Design review: a nanobody against a Bacillaceae DUF1659 domain-containing protein

The starting design is a nanobody (VHH) modelled with all three CDR loops against a DUF1659 domain-containing protein from Bacillaceae.

Target sequence: MAQSLIQQSQLRLVFEVGTDEAGKPMYRRKSFNNMKVTATPEQLLAVSQALASLQTYPLAQIERSDMHFITN

Starting nanobody: QVQLQESGGGLVQAGGSLRLSCAASGRTSDIFYVGWYRQAPGKERELVATIVIDLGTDYADSVRGRFTIARDNAKNTVYLQMNSLNPEDTAVYYCNAATYDSRTGKASSYWGQGTQVTVSS

This is the structural model for those sequences.
Amino acid sequence: MAQSLIQQSQLRLVFEVGTDEAGKPMYRRKSFNNMKVTATPEQLLAVSQALASLQTYPLAQIERSDMHFITN
Amino acid sequence: QVQLQESGGGLVQAGGSLRLSCAASGRTSDIFYVGWYRQAPGKERELVATIVIDLGTDYADSVRGRFTIARDNAKNTVYLQMNSLNPEDTAVYYCNAATYDSRTGKASSYWGQGTQVTVSS
């Protein structure tokens, strides 16, 4: 029987940092690769908003990426 | 208000280890983020390691696997354990802490004075 084992959680903050010559938005990402796998969406939202308050670029998106091992 | 005091720097041989401490005092309960930065002569200050309190850590690629950031809740202190040091790690190391006041939505950032780390070849 196969199992899925969560291995790592990554938080990514996406900031809109300007526009290019064609008028398309430009983005900068800041990643935190060793988040607790038990972190809740509420905790991640709160910390992301607090981090965004340290600078002036708008926070466009908050992403969570989880890596799982698949095993027997 | 938060005050930060770094300690633990010094001279060490290549391959050696040091542990830096960042002790916080004042209104420390609002601290949500601590970062260690370093600045070598003639270079810009660069981020080395971060801890988001109670949630996670991250590291610059140049130190990943060699440095570890950790918090001692009982002492309001964040440590940077530096192993396998090499001369490129020579710099002044600074502690940075950020606070967030959820009532006002305001964030603030505080810096320590820095501690010199020198790695001899």
């Amino acid at each position: 029987m196969a199992q899925s084992l969560i291995q790592q959680s990554q938080l990514r903050l996406v900031f809109e940092v300007g526009t290019d010559e064609a008028g398309k938005p430009m983005y900068r990402r800041k990643s935190f690769n060793n988040m607790k796998v038990t972190a809740t969406p509420e905790q991640l939202l709160a910390v992301s908003q607090a981090l965004a308050s340290l600078q002036t670029y708008p926070l466009a998106q908050i992403e969570r990426s989880d890596m799982h091992f698949i095993t027997n | 208000q938060v005050q930060l005091q770094e300690s633990g720097g010094g001279l060490v041989q290549a391959g050696g280890s040091l542990r830096l401490s960042c002790a916080a005092s004042g209104r420390t309960s609002d601290i949500f983020y601590v970062g260690w930065y370093r600045q070598a002569p003639g270079k810009e200050r660069e981020l080395v390691a971060t801890i988001v309190i109670d949630l996670g850590t991250d590291y610059a690629d140049s130190v990943r696997g060699r440095f570890t950031i950790a918090r001692d809740n009982a002492k309001n202190t964040v440590y940077l354990q530096m192993n396998s040091l090499n001369p490129e790690d020579t710099a002044v190391y600074y502690c940075n802490a950020a606070t967030y006041d959820s009532r006002t939505g305001k964030a603030s950032s505080y810096w320590g004075q820095g501690t010199q780390v020198t790695v001899s070849s």

Numbering runs sequentially along each chain, not by an antibody scheme. Binder Phe32, Tyr33, Ala98, Tyr100 and Ala107 cover a helical patch formed by target Ala50, Leu51 and Leu54. In CDR2, Val52 packs against target Phe32 and Val47, while Asp54, Leu55, Thr57 and Asp58 hydrogen-bond to the target loop from Asn33 to Lys36. All structures are computed, and every change in binding reflects a model's assessment of the interface, not a measurement.

Substitutions are always in the binder, and each variant is built on and compared with the baseline, the best design up to that point.

Variant 1. Checked in silico, L55P looks like a downgrade. Leu55 packs against target Met35, Gln43 and Val47 and shares a backbone hydrogen bond with Lys36; with proline, the model cannot place the binder reliably. Proline lacks an amide hydrogen and restricts the backbone, which may disrupt that pairing.

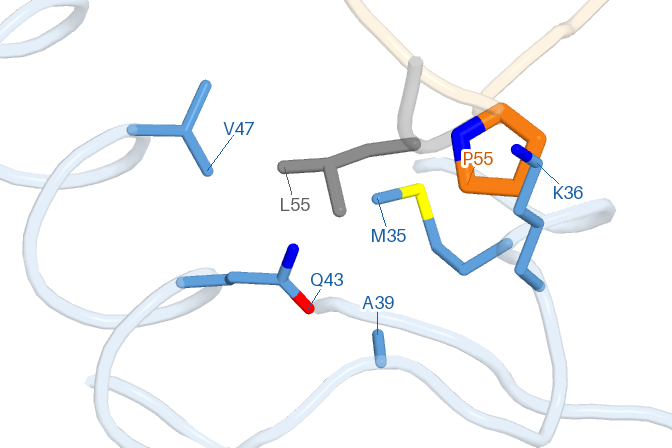
L55P overlaid on the baseline pose near target Met35, Lys36, Gln43 and Val47, with the old side chain gray, the new one orange and target residues blue. The close-ups each come from a single predicted structure, whose polar contacts are dashed; some don't hold up in repeat predictions, and the text doesn't count them.

Variant 2. Predicted affinity following Y59F turns out essentially unchanged. Either ring only grazes target Asn34, so the hydroxyl seems to contribute little. The baseline keeps Tyr59.

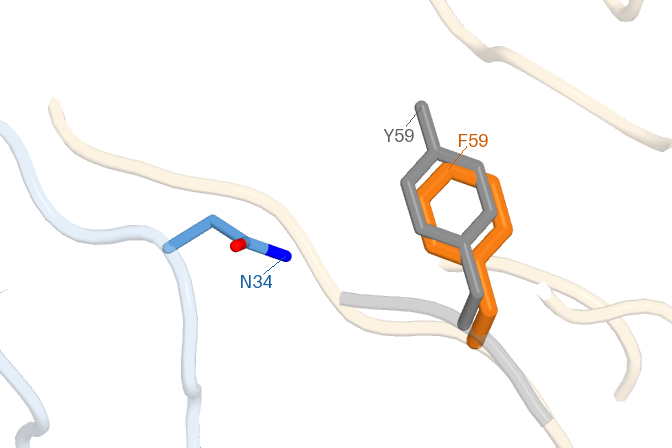
Y59F beside target Asn34.

Variant 3. What A107G with S108Y produces is tighter predicted binding, and the pair enters the baseline. Ala107 rests on target Leu54, whereas Gly107 makes a backbone hydrogen bond to Ser53. Position 108 only brushes Leu54 before and after. Losing a methyl may let CDR3 approach the helix, though this variant cannot separate the two substitutions.

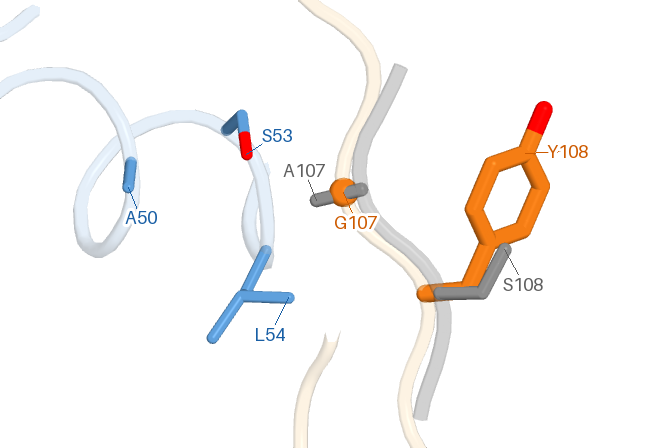
A107G and S108Y with target Ala50, Ser53 and Leu54.

Variant 4. The modelled interaction between the target and the G107D variant suffers badly. Gly107's backbone bond to target Ser53 gives way to an uncertain pose. A charged side chain probably finds no room so close to the helix.

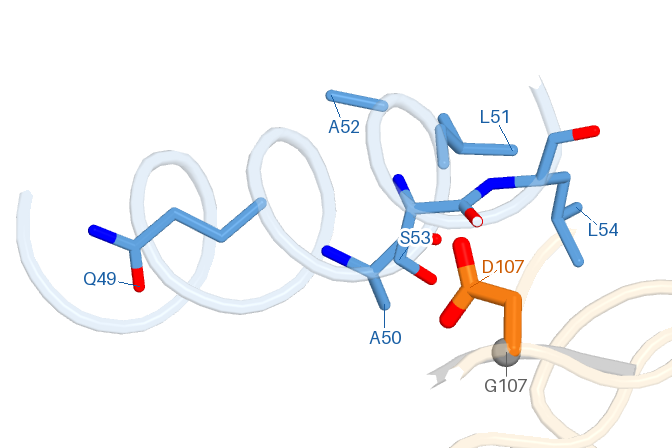
G107D overlaid on the baseline pose along target Gln49 to Leu54.

Variant 5. My read on the prediction for T50V is a probable loss in affinity. Thr50 lightly touches target Phe32, while valine instead skims Leu51 and Leu54. The backbone bonds from binder Thr57 to target Asn34 and from binder Gly107 to target Ser53 both disappear, suggesting that swapping a hydroxyl for a methyl shifts the whole binder.

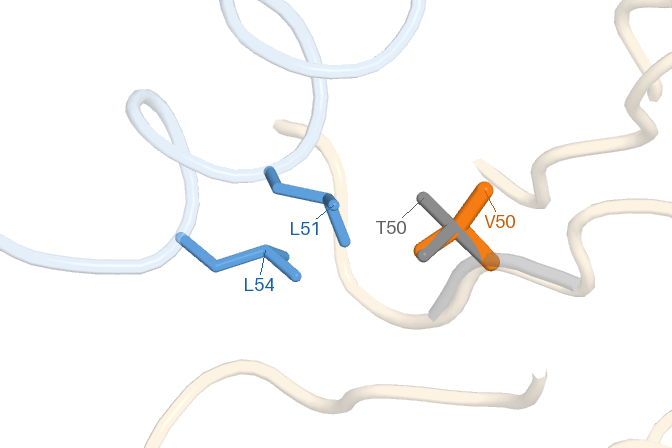
T50V near target Leu51 and Leu54, with the old binder overlaid on the new pose.

Variant 6. In silico, F32I looks like a step down. In the baseline, binder Phe32 spans target Val47, Ala50, Leu51 and Leu54; isoleucine reaches only Ala50 and Leu51. Binder Tyr33, Val52 and Asp58 gain contacts, but these apparently cannot replace the ring's broad coverage.

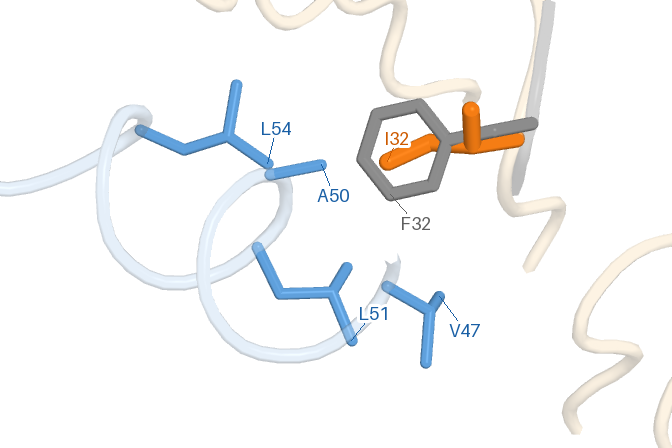
F32I against target Val47, Ala50, Leu51 and Leu54.

Variant 7. Computed affinity following A98G turns out higher, and Gly98 joins the baseline. Ala98 packs against target Leu54, which glycine scarcely touches. Elsewhere, binder Asp58 gains a hydrogen bond to the backbone of target Asn33, and binder Leu55 loses its packing on Met35. The smaller residue may allow the binder to settle into a better fit.

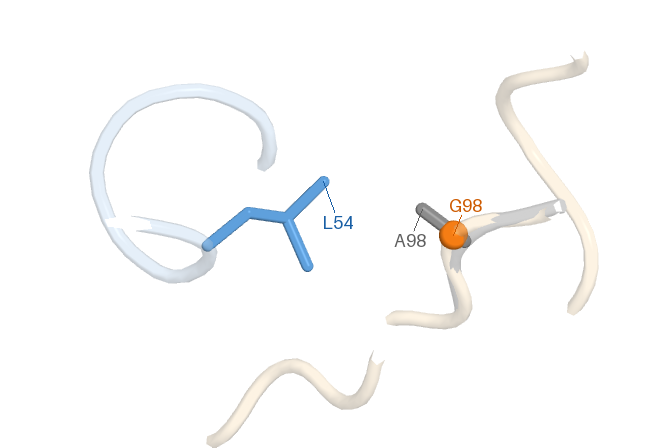
A98G beside target Leu54.

Variant 8. D58I produces much weaker predicted binding. Asp58 lies against target Phe32 and hydrogen-bonds to Asn33, including its backbone; the isoleucine variant has no dependable pose. A hydrocarbon side chain cannot make those bonds, which likely explains the loss.

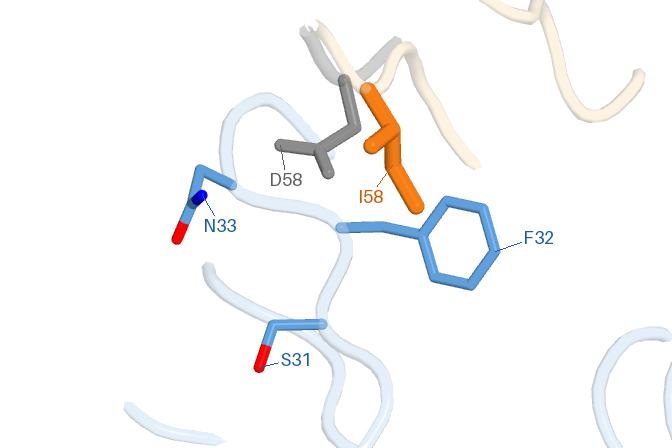
D58I overlaid on the baseline pose near target Ser31, Phe32 and Asn33.

Variant 9. With D54W, the predicted interaction suffers severely. Asp54 bonds to target Lys36 through its backbone, and the tryptophan variant cannot be docked with confidence. The indole may crowd the site, or the loop may need aspartate's charge or shape.

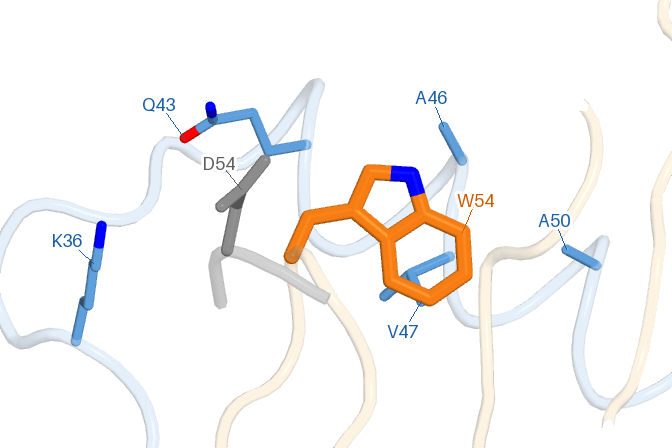
D54W overlaid on the baseline pose near target Lys36, Gln43 and Val47.

Variant 10. For T57L with Y108S, I read the prediction as a probable loss in affinity. Leu57 keeps threonine's backbone bond to target Asn34, and position 108 remains at the fringe of Leu54. Binder Leu55 and Asp58 even add packing on target Met35 and Asn33, respectively. The contacts do not explain the decline, and neither substitution can be singled out.

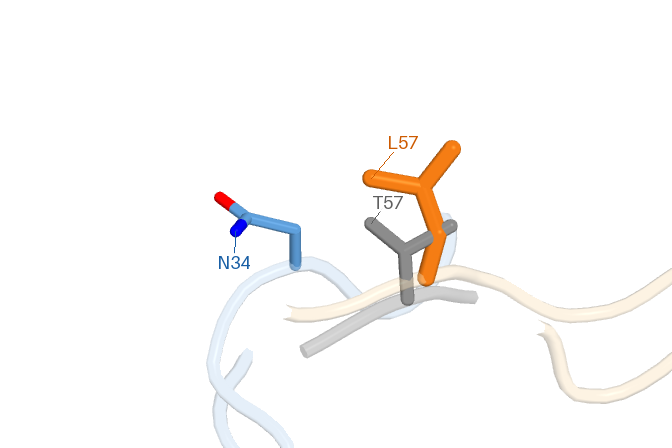
T57L beside target Asn34.

Variant 11. Checked in silico, T99V with Y108I looks like a wash, so neither is kept. Both positions make only glancing contact with target Leu54 before and after, so the added aliphatic surface seems to go unused.

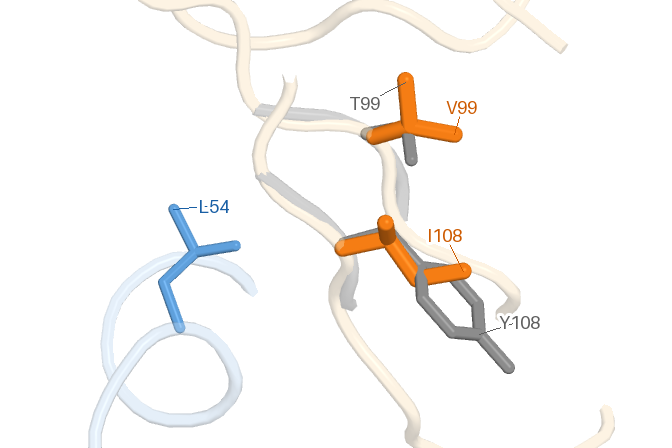
T99V and Y108I near target Leu54.

Variant 12. Predicted affinity following G98L turns out far lower. Gly98 sits just within reach of target Leu54, and leucine leaves the model without a trustworthy pose. Since even alanine fares worse than glycine, space here is probably scarce.

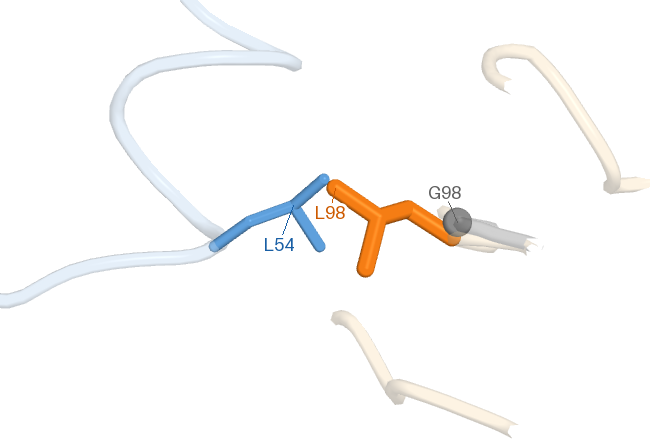
G98L overlaid on the baseline pose beside target Leu54.

Variant 13. Y108W leaves modelled binding about the same, and Tyr108 stays. The larger ring, like tyrosine, merely skirts target Leu54, consistent with a peripheral position.

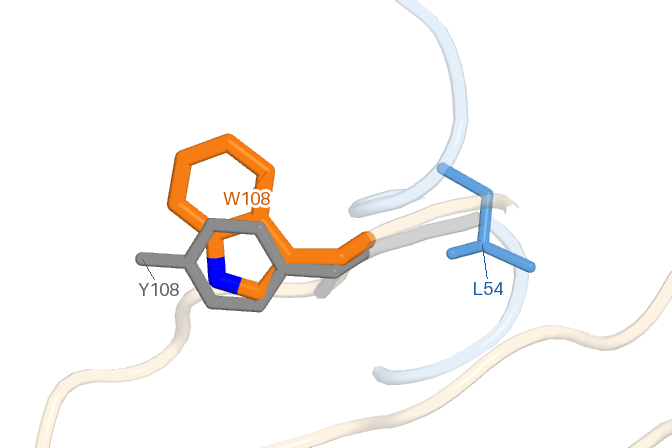
Y108W near target Leu54.

Variant 14. The computed interaction with the F32W and D54A double variant suffers heavily. The baseline has binder Phe32 across the target helix and Asp54's backbone bonded to target Lys36, but this variant has no convincing placement. Excess bulk at 32, loss of the aspartate, or both could be responsible.

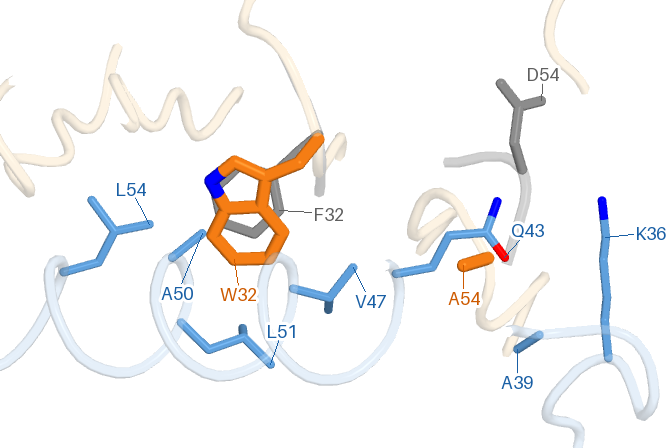
F32W and D54A with target Lys36, Val47, Ala50, Leu51 and Leu54.

Variant 15. My read on G56D is a large predicted loss in affinity. Gly56 lightly touches target Asn34 and Met35, and with aspartate the pose becomes unreliable. It lies between two binder residues that pair with the target backbone, so glycine's small size or flexibility may be what permits that pairing.

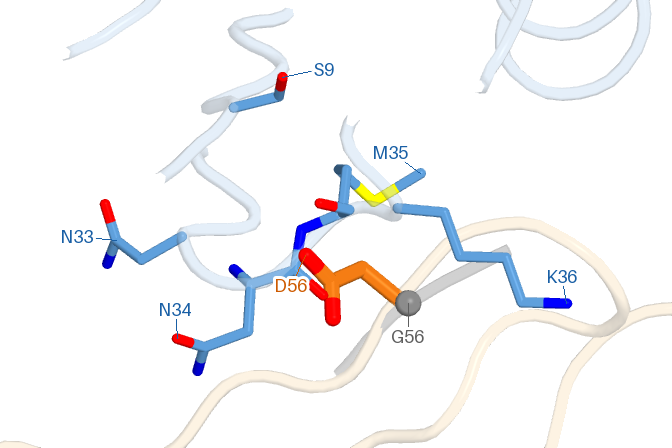
G56D overlaid on the baseline pose along target Asn33 to Lys36.

Variant 16. In silico, V52L looks like a major upgrade, and it becomes the baseline. Val52 packs against target Phe32 and Val47; leucine keeps both and adds Met35 and Leu51. Its extra reach appears to fill a hydrophobic pocket between the target's strand, loop and helix.

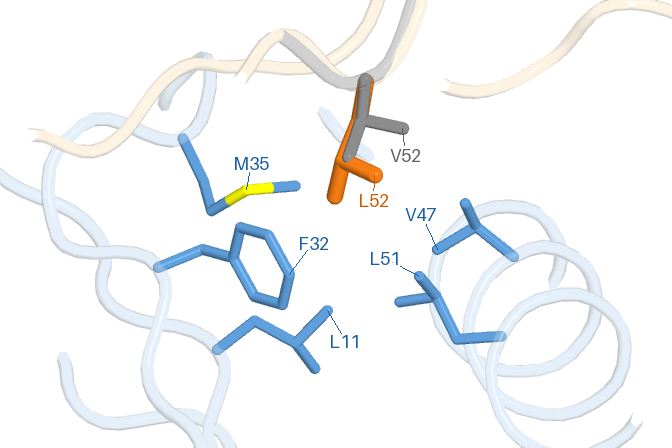
V52L among target Leu11, Phe32, Met35, Val47 and Leu51.

Variant 17. Modelled affinity following F32M turns out much lower. Methionine keeps target Val47 and Ala50 and adds Ala46, but gives up the ring's contacts with Leu51 and Leu54. Despite new packing by binder Tyr33 and Leu55, the hydrogen bonds from binder Thr57 and Asp58 to target Asn34 and Asn33 vanish. The phenyl ring may hold the binder in register for those bonds.

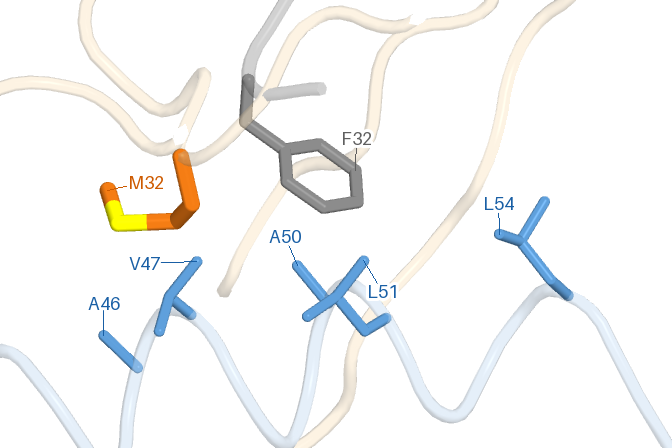
F32M against target Ala46, Val47, Ala50, Leu51 and Leu54.

Variant 18. What G98M produces is far weaker predicted binding. Where glycine grazes target Leu54, methionine packs on Ala46 and Val47, about two helical turns away, and binder Tyr33 loses its hold on target Leu51. This suggests that bulk at 98 displaces the binder.

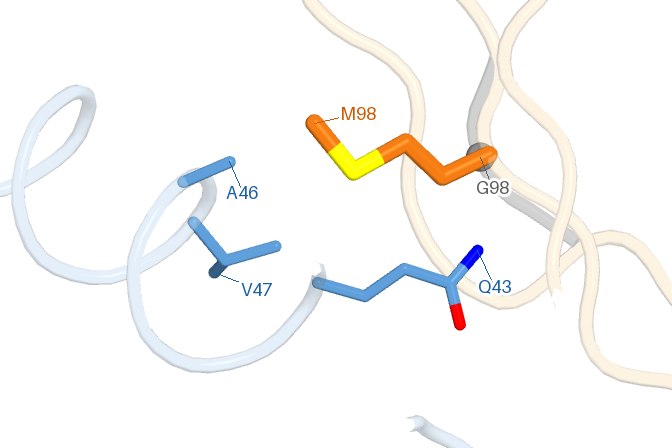
G98M near target Gln43, Ala46 and Val47, with the old binder overlaid on the new pose.

Variant 19. The predicted interaction with the Y100M variant suffers. Tyr100 lies over target Ala50 and Ser53, while methionine retains only Ala50. A flat ring probably covers these small helix residues better than a flexible chain does.

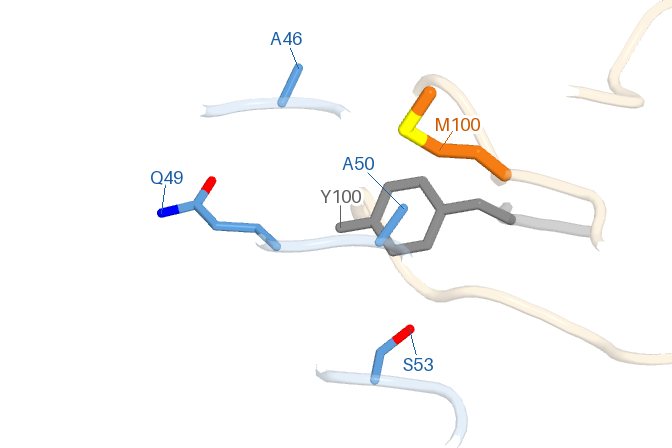
Y100M near target Ala46, Gln49, Ala50 and Ser53.

The best design overall is variant 16, which carries V52L, A98G, A107G and S108Y. It has a confidently modelled interface and is predicted to bind far better than the starting design.

Final nanobody: QVQLQESGGGLVQAGGSLRLSCAASGRTSDIFYVGWYRQAPGKERELVATILIDLGTDYADSVRGRFTIARDNAKNTVYLQMNSLNPEDTAVYYCNAGTYDSRTGKGYSYWGQGTQVTVSS

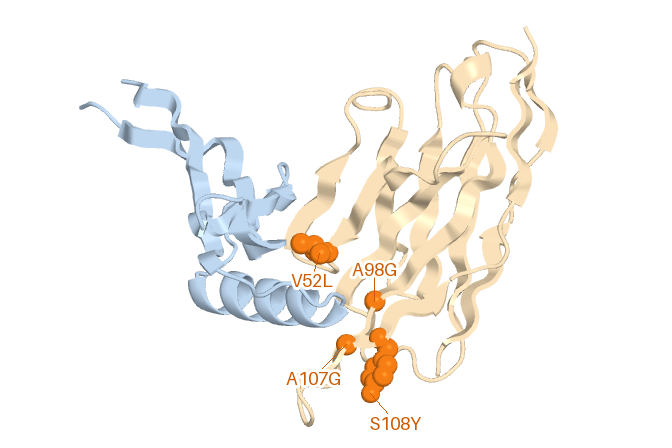
The final complex, with the target pale blue, the binder pale orange and the side chains that differ from the start as orange spheres.

Against this target, the predictions favor close hydrophobic packing beside a hydrogen-bonded CDR2. Leucine at binder position 52 suits the pocket of target Phe32, Met35, Val47 and Leu51. The helix face favors aromatic cover from binder Phe32 and Tyr100, with Tyr33 also on target Leu51; isoleucine at 32 and methionine at 32 or 100 do less well. Glycine is preferred at binder 98 and, on less direct evidence, at 107, where the backbone bonds to target Ser53.

Along the target's Asn33 to Lys36 loop, the predictions favor keeping binder Asp54, Leu55, Gly56, Thr57 and Asp58, which together supply backbone pairing and polar bonds to Asn33. They argue against proline at binder 55, aspartate at 56 or 107, tryptophan at 54, isoleucine at 58, valine at 50 and bulk at 98. Binder positions 59, 99 and 108 lie at the edge of the interface and show no clear predicted gain of their own.